# Reshaping a minibinder against an immunoglobulin-like domain

The target is an immunoglobulin-like domain-containing protein from Mammaliicoccus, and the sequence shown may be only one domain of it. The binding site lies mainly across neighbouring β-strands, which an 82-residue minibinder meets with a sheet of its own. All structures and binding outcomes here are computational predictions, not laboratory measurements.

Target sequence: MPLITVPTKDLVYQGDHFDTMKGVKALDKKDGDITDKVTVKGNIDTSKTGLQYITYHVKDSDGYYYTYKRGVYVNDAELAPKPEITGIKDITVKKGKDFDLLKDVKAKDNSGKDLTSDIVTSGEVNTDKPGKYKVGYAVSDADGHITAQGRTITVK

Starting binder: MLRRFLERFRRLFKSGFKLRLLRFKDSDGDDMEIFVRIIKRDDGTFRAQLFYFDDDGDIKSLTLFADTAEDLFEQLPEYLEQ

Modelled complex:
């Protein structure tokens, strides 16, 4: 008799891609790994929050079968882990010196993947003109979750 | 202002779906900067996220869902006028 196992710890958020076969295994005492024979009925619409169901089915070469109804909870998008930006603090720079908006600024996603090169900035600093300049920083992870943060750069 | 924003927004579909900054001047001639991310979902529908920093440094944002790119373009003028 085949046994179907599915992931139980992964969280799903509104708007995510959901792969019905990711992490799914079907094992049979006689036929071994028959995961490629699994069929899926139903789908998960990640645009809608709440509990949704799909059904897996597999049959071995002797005609023994297993059916598993899987519940998948789609969480509100606002609850998704967001990327992190660090190094954003108000600073003062000297008139006439070159200034790099991204100096000491880093970003990473929730799993620790480096996103620093993906940071998008807003605002401009003219280091030849004393004053206060507001600048913004934003980064997006692979799932489309965004973090944004602003700061003031003072040129004296 | 709205026309220039929509022209630049449409070009994002040709250049990929990365987080981008759109910079333009509003009807008063003031600079405006809007961050935009468009995501094409696996079912062929779209999610668009737009946000900017206001004068106080606070983030103002809008998230849109649409079945097609045309529906998304049709929604934007209404939301931008609010």
């Amino acid at each position: 008799m085949p046994l179907i196992t599915v992931p139980t710890k992964d969280l799903v958020y509104q708007g995510d891609h959901f792969d019905t076969m990711k992490g799914v295994k079907a094992l049979d005492k006689k036929d071994g790994d028959i995961t490629d024979k699994v069929t899926v009925k139903g789908n998960i619409d990640t645009s809608k929050t709440g509990l949704q169901y799909i059904t897996y089915h597999v049959k071995d070469s002797d005609g023994y079968y297993y059916t598993y109804k899987r519940g998948v909870y789609v969480n509100d998008a606002e609850l998704a882990p967001k990327p992190e930006i660090t190094g954003i603090k108000d600073i003062t720079v000297k008139k006439g010196k070159d200034f790099d908006l991204l100096k000491d600024v880093k970003a990473k996603d929730n799993s620790g993947k480096d996103l620093t090169s993906d940071i998008v900035t807003s605002g401009e600093v003219n280091t030849d003109k004393p004053g206060k300049y507001k600048v913004g920083y934003a980064v997006s992870d692979a799932d489309g979750h965004i973090t944004a943060q602003g700061r003031t750069i003072t040129v004296k | 202002m709205l026309r220039r924003f929509l022209e630049r927004f449409r070009r994002l579909f040709k250049s990929g779906f990365k987080l981008r900054l759109l910079r333009f001047k509003d009807s008063d001639g003031d600079d405006m900067e809007i961050f935009v991310r468009i995501i094409k979902r696996d079912d062929g529908t779209f999610r668009a996220q737009l946000f900017y920093f206001d004068d106080d440094g606070d983030i103002k944002s809008l998230t849109l869902f649409a079945d097609t790119a045309e529906d998304l373009f049709e929604q934007l003028p209404e939301y931008l006028e609010q």

The target strands carry Val120 to Ser122, Gly136 to Ser140 and Ile146 to Gln149, mixing aliphatic side chains with small and polar ones. Each mutant is made from the running best, initially the starting binder, and compared with it.

## Tyrosine in place of Phe24

With tyrosine in place of the binder's Phe24, the mutant ranks about the same. Neither ring makes steady contact with the target from this first-strand position, so the added hydroxyl has no evident partner. A salt bridge appears elsewhere, between binder Arg41 and target Asp45, without clear benefit. The swap is not kept.

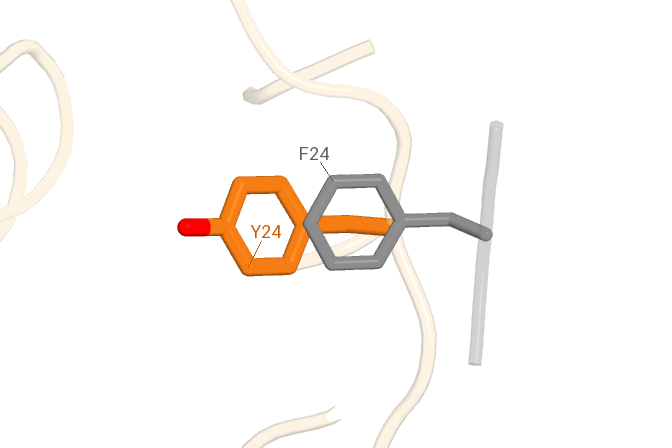
Tyrosine in place of Phe24, with the old side chain gray and the new one orange; target residues, blue in these close-ups, are too distant to appear here. Only one of the repeated predictions is pictured each time, with dashes for its possible hydrogen bonds; the text follows the consensus of the predictions, so the two can differ.

## Valine in place of Glu33

Valine in place of the binder's Glu33 ranks far worse and is discarded. From the second strand, the glutamate rests against target Ser122 and hydrogen-bonds to the backbone of Gly123. Valine's short, nonpolar side chain cannot make that bond, which may be why the model finds no reliable placement for the mutant.

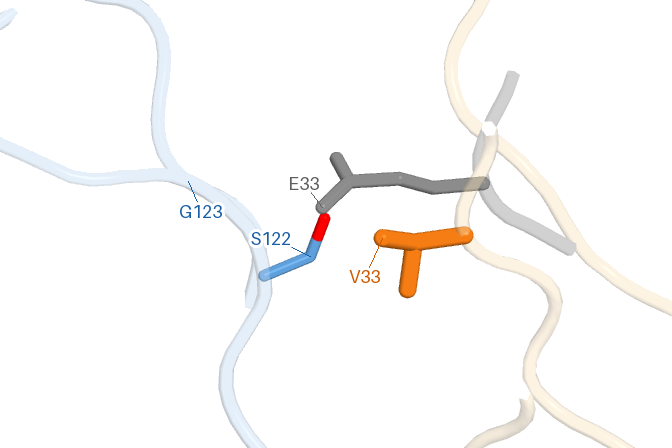
Valine in place of Glu33, beside target Ser122 and Gly123.

## Arginine in place of Glu33

Arginine in place of the same Glu33 leaves the binder far less likely to bind, by the model. Again the complex is uncertain. Arginine is long and polar, but it reverses the charge and donates hydrogen bonds where glutamate accepts them. Both results suggest that this version of the binder benefits from an acceptor near target Gly123, and Glu33 stays.

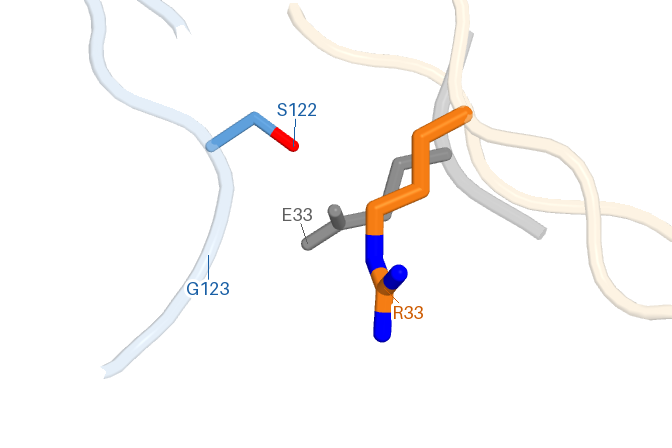
Arginine in place of Glu33, with target Ser122 and Gly123.

## Tyrosine in place of Phe51

Tyrosine in place of Phe51, on the binder's third strand, is predicted to weaken binding. Phenylalanine lies against target Ala138, Ile146 and Ala148. Tyrosine gains a hydrogen bond to the Ile146 backbone but leaves Ala138.

The neighbours shift too: binder Phe35 and Arg47 gain contacts, while Glu33, Phe53 and Asp55 lose some. The larger side chain may be hard to accommodate despite its new bond, and it is not adopted.

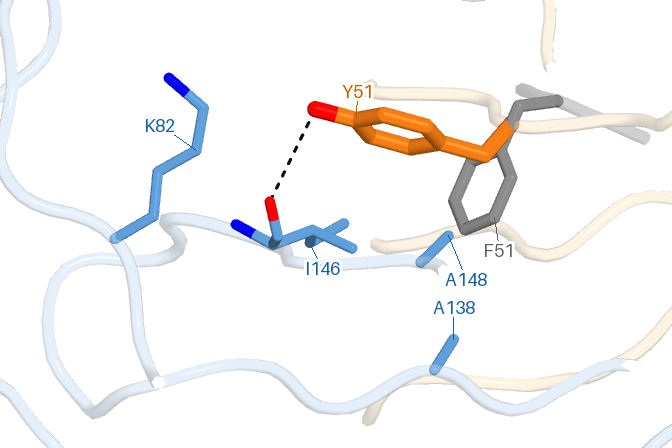
Tyrosine in place of Phe51, near target Ala138, Ile146 and Ala148.

## Tyrosine in place of Leu19 and glycine in place of Arg23

A binder with tyrosine in place of Leu19 and glycine in place of Arg23 ranks far worse, with no dependable binding mode. Leu19 reaches from a loop onto target Val120, Ala138, Val139 and Ser140, whereas Arg23 has no steady partner. Tyrosine could crowd that patch, and glycine could loosen the binder's first strand. This mutant cannot separate the two effects, and neither swap is kept.

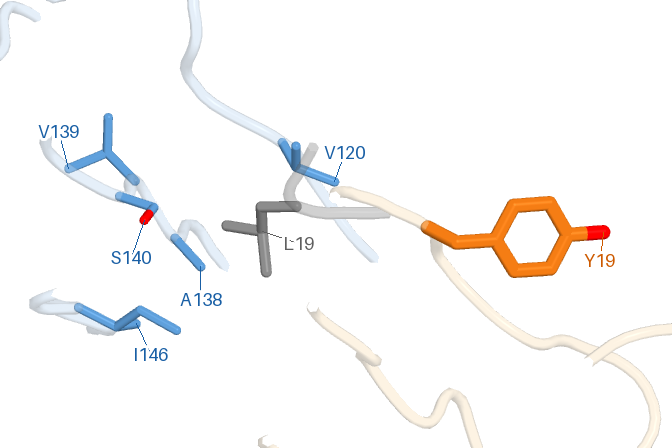
Tyrosine in place of Leu19, laid onto the earlier design's pose, with target Val120, Ala138, Val139, Ser140 and Ile146.

## Leucine in place of Phe35 and tyrosine in place of Phe53

Leucine in place of the binder's Phe35, together with tyrosine in place of Phe53, is predicted to weaken binding greatly. Phe35 covers target Val120, Thr121, Ser122 and Ala138, and Phe53 covers Gly136, Ala148 and Gln149. Flat rings suit such low-lying surfaces, so losing one ring or adding a hydroxyl to the other might spoil the fit. The model cannot place the mutant with confidence, and both phenylalanines stay.

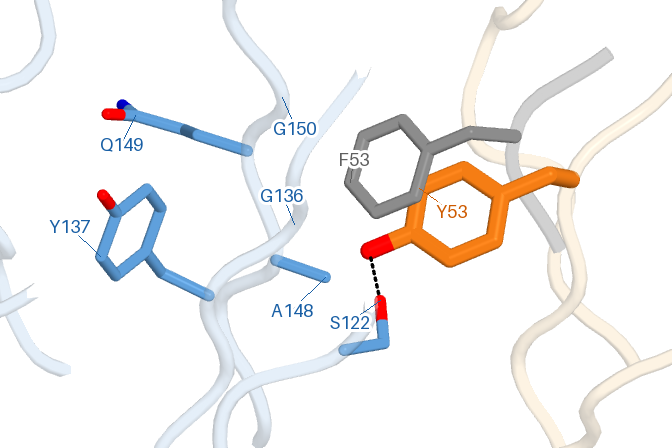
Tyrosine in place of Phe53, near target residues including Gly136, Ala148 and Gln149.

## Alanine in place of Phe51

With alanine in place of Phe51, the binder ranks better. The ring's contacts with target Ala138, Ile146 and Ala148 dwindle to a faint touch on Ile146. Around it, however, binder Leu19 reaches target Ile146, Arg37 reaches Gly144 and Ile39 reaches Asp143. Binder Phe53 leaves target Ala148, and Glu33 loses its contacts, so the glutamate's hydrogen bond is evidently dispensable in this arrangement.

Taken with the tyrosine result, this suggests that a bulky residue at position 51 keeps its neighbours from settling onto the target. The mutant becomes the running best.

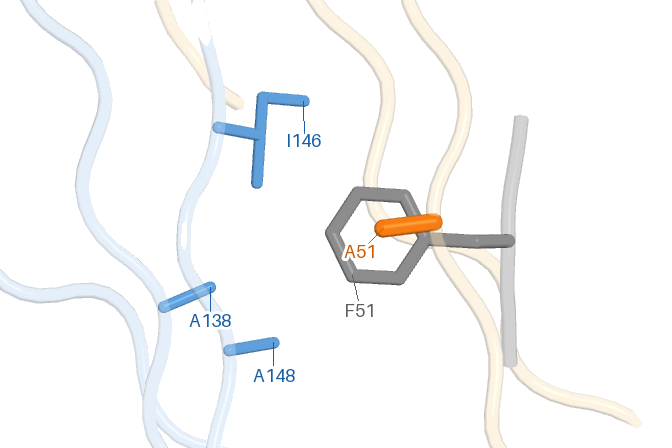
Alanine in place of Phe51, facing target Ala138, Ile146 and Ala148.

## Proline in place of Ala69

Proline in place of Ala69 leaves the ranking essentially unchanged. The position lies in the binder's second helix, and neither residue steadily touches the target. Binder Gln49 picks up a contact with target His145, to no clear advantage, so alanine remains.

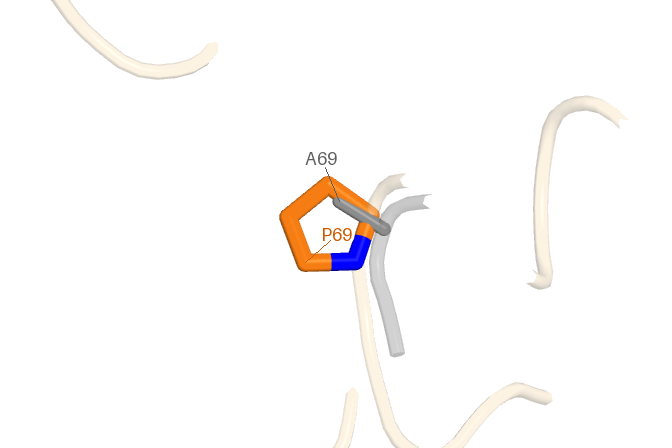
Proline in place of Ala69, with no target residue close enough to draw.

## Asparagine in place of Leu19

Asparagine in place of the binder's Leu19 makes binding far less likely, by the model, which gives no trustworthy complex. Leucine now touches target Val120, Ala138, Val139, Ser140 and Ile146. Asparagine is of similar size, but burying its amide on this largely nonpolar patch would probably cost hydrogen bonds to water without replacing them. The swap is dropped.

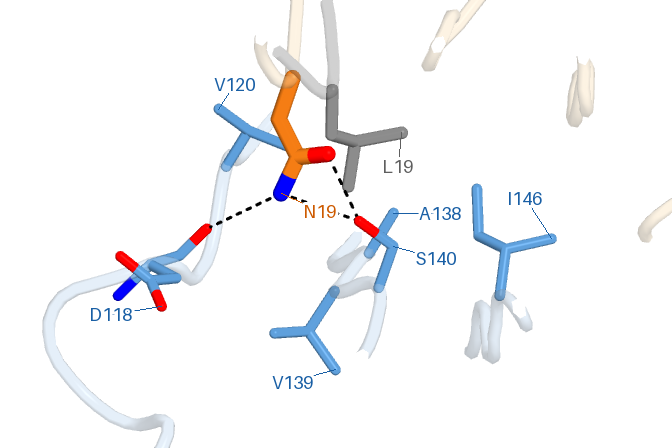
Asparagine in place of Leu19, among target residues including Val120, Ala138 and Ile146.

## Alanine in place of Pro77

The mutant with alanine in place of the binder's Pro77 ranks level with the running best. Alanine generally suits a helix better than proline, but neither has a steady target contact from this part of the second helix. The swap is not carried forward.

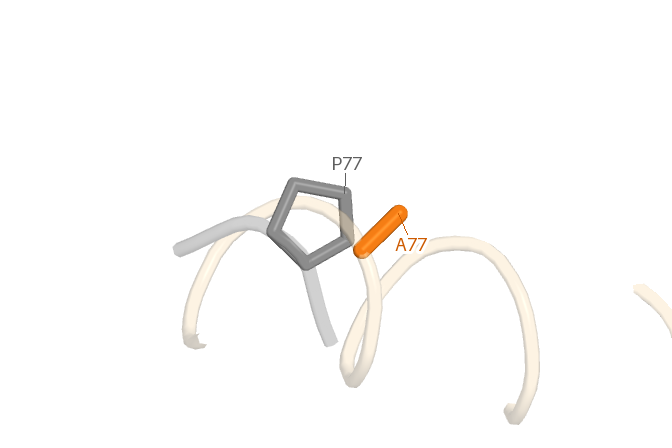
Alanine in place of Pro77, with the old binder laid onto the new pose and no target residue near enough to show.

## Valine in place of Phe35 and alanine in place of Arg41

Valine in place of Phe35 and alanine in place of Arg41, both on the binder's second strand, together rank far worse. In the running best, Phe35 lies on target Val120, Ser122 and Ala138, and Arg41 hydrogen-bonds to target Thr46. Valine offers less surface and alanine cannot make that bond, so either could explain why the binder's placement becomes uncertain. Both swaps are discarded.

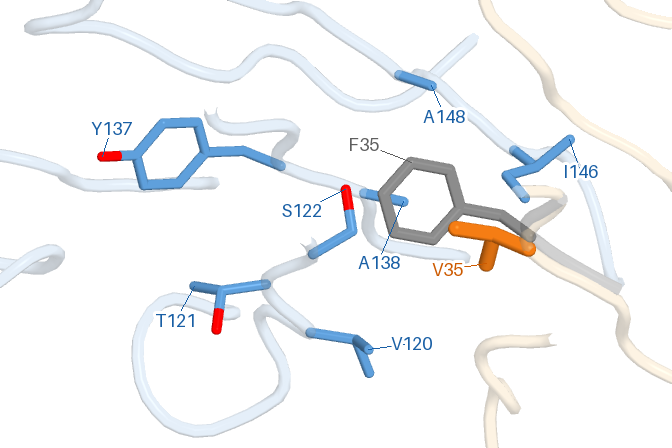
Valine in place of Phe35, near target residues including Val120, Ser122 and Ala138.

## Phenylalanine in place of Leu19

Predicted binding weakens with phenylalanine in place of the binder's Leu19. The ring touches the same target residues as leucine. Elsewhere, binder Gln49 gains a hydrogen bond to the target's His145 backbone, and binder Phe35 loses target Ser122. Nonpolar character seems to preserve the binding mode, while the extra bulk may nudge a neighbour aside. Leucine stays.

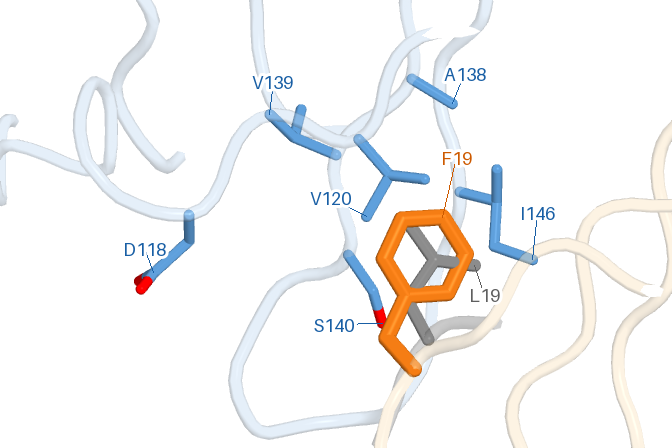
Phenylalanine in place of Leu19, with target Val120, Ala138, Val139, Ser140 and Ile146.

## Phenylalanine in place of Arg37

Phenylalanine in place of Arg37, on the binder's second strand, ranks worse. Both side chains lie against target Ser140, Gly144 and Ile146, but only arginine hydrogen-bonds to Ser140 and the Asp141 backbone. Binder Ile39 also loses target Asp143. This polar edge appears to need hydrogen-bond donors as well as coverage, and arginine is retained.

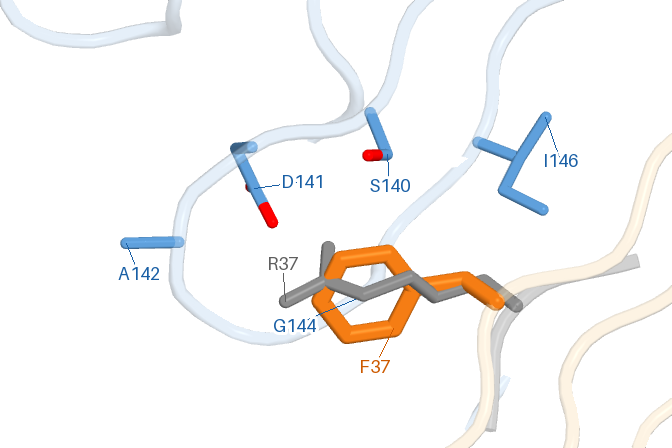
Phenylalanine in place of Arg37, near target Ser140, Asp141, Gly144 and Ile146.

## Tyrosine in place of Leu19

On its own, tyrosine in place of the binder's Leu19 is predicted to weaken binding sharply, and it is rejected. No convincing complex replaces the leucine's fit around target Val120 and Ala138. Tyrosine may combine phenylalanine's excess bulk with asparagine's unwelcome polarity. It could therefore account for the earlier result with glycine at position 23, though that mutant had a different parent.

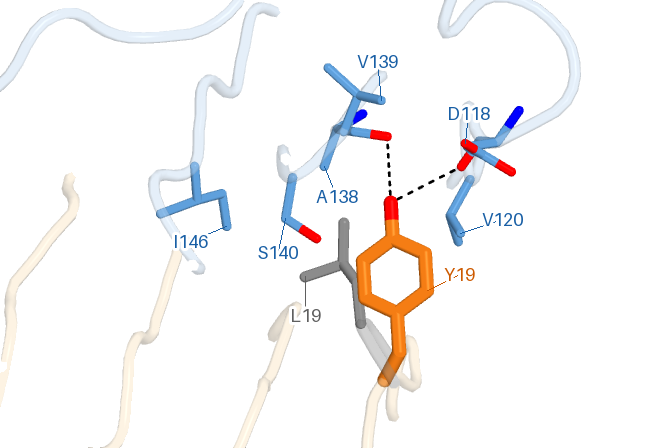
Tyrosine in place of Leu19, among target Val120, Ala138, Val139, Ser140 and Ile146.

## Leucine in place of Thr63

By the model, leucine in place of Thr63 makes the binder more likely to bind. From the fourth strand, threonine rests on target Ala77, whereas leucine only grazes Ala77 and Gln14. Binder Arg47 and Gln49 gain hydrogen bonds to the backbone of target Gly144 and Ile146, respectively, while binder Asp42 lies less snugly against target His17.

Leucine's own contacts hardly explain the gain, which may come from a small shift that aligns those bonds. This mutant is the new running best.

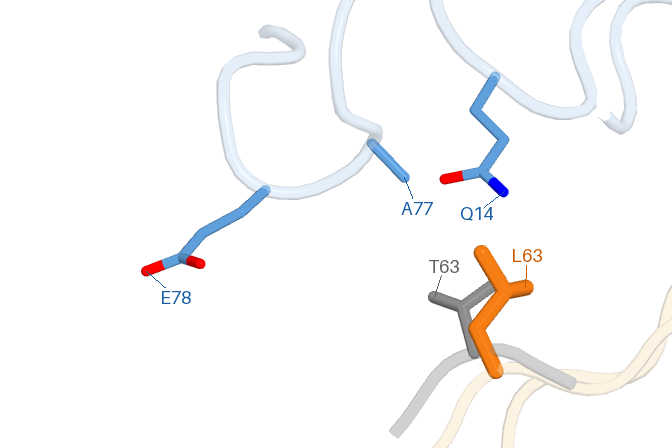
Leucine in place of Thr63, near target Gln14, Ala77 and Glu78.

## Alanine in place of Ile34 and valine in place of Ile59

With alanine in place of Ile34 and valine in place of Ile59, the binder ranks better. Position 34, on the second strand, has no steady target contact before or after. Position 59, on the fourth, touches target Ala148 with either side chain. Binder Asp42 settles back against target His17, and binder Arg47 eases away from target Gly144 while keeping its hydrogen bond. These contacts offer no clear explanation, and neither swap can be credited alone. Both are kept.

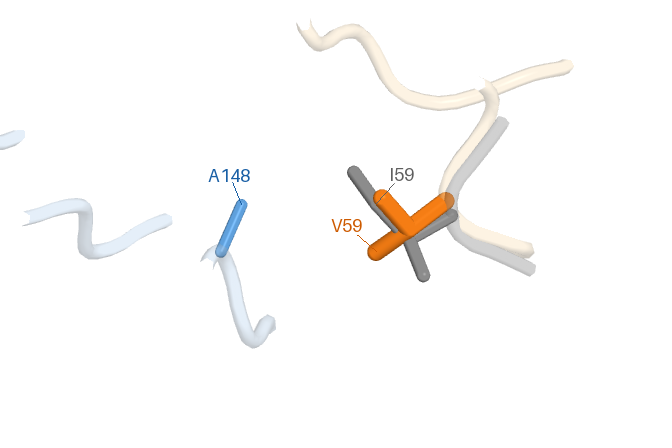
Valine in place of Ile59, beside target Ala148.

## The final design

The best design overall carries Ala34, Ala51, Val59 and Leu63. It ranks far better than the starting binder, and its interface is predicted with confidence.

Final binder: MLRRFLERFRRLFKSGFKLRLLRFKDSDGDDMEAFVRIIKRDDGTFRAQLAYFDDDGDVKSLLLFADTAEDLFEQLPEYLEQ

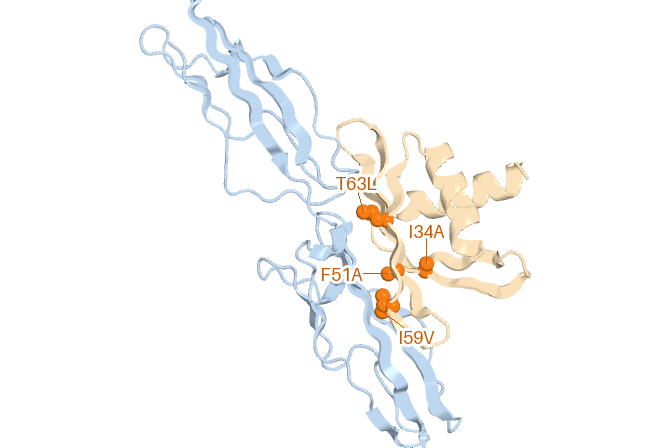
The whole final complex, with the target pale blue, the binder pale orange and side chains that differ from the start as orange spheres.

## What this target wants from a binder

The predictions favor a nonpolar core over the target's strands. Leucine at binder position 19 suits the patch around target Val120, Ala138 and Ile146 better than the aromatic or polar alternatives tried. Binder Phe35 and Phe53 cover the surfaces near target Ser122 and Gly136 and seem worth keeping, although they were changed only in double mutants. At binder position 51, facing target Ile146, small alanine is favored over either ring.

Around that core, the model favors hydrogen-bond donors: binder Arg37 for target Ser140 and Asp141 and, on less direct evidence, Arg47 and Gln49 for the target backbone at Gly144 and Ile146. Binder Leu63 is favored at the rim, as are Ala34 and Val59 as a pair.

The swaps to avoid, by these predictions, add bulk or polarity at binder position 19, enlarge position 51 or remove the donors at 37. Valine and arginine at 33 also fare badly, at least while Phe51 is present. The swaps tried at 24, 69 and 77, away from the target, make little predicted difference.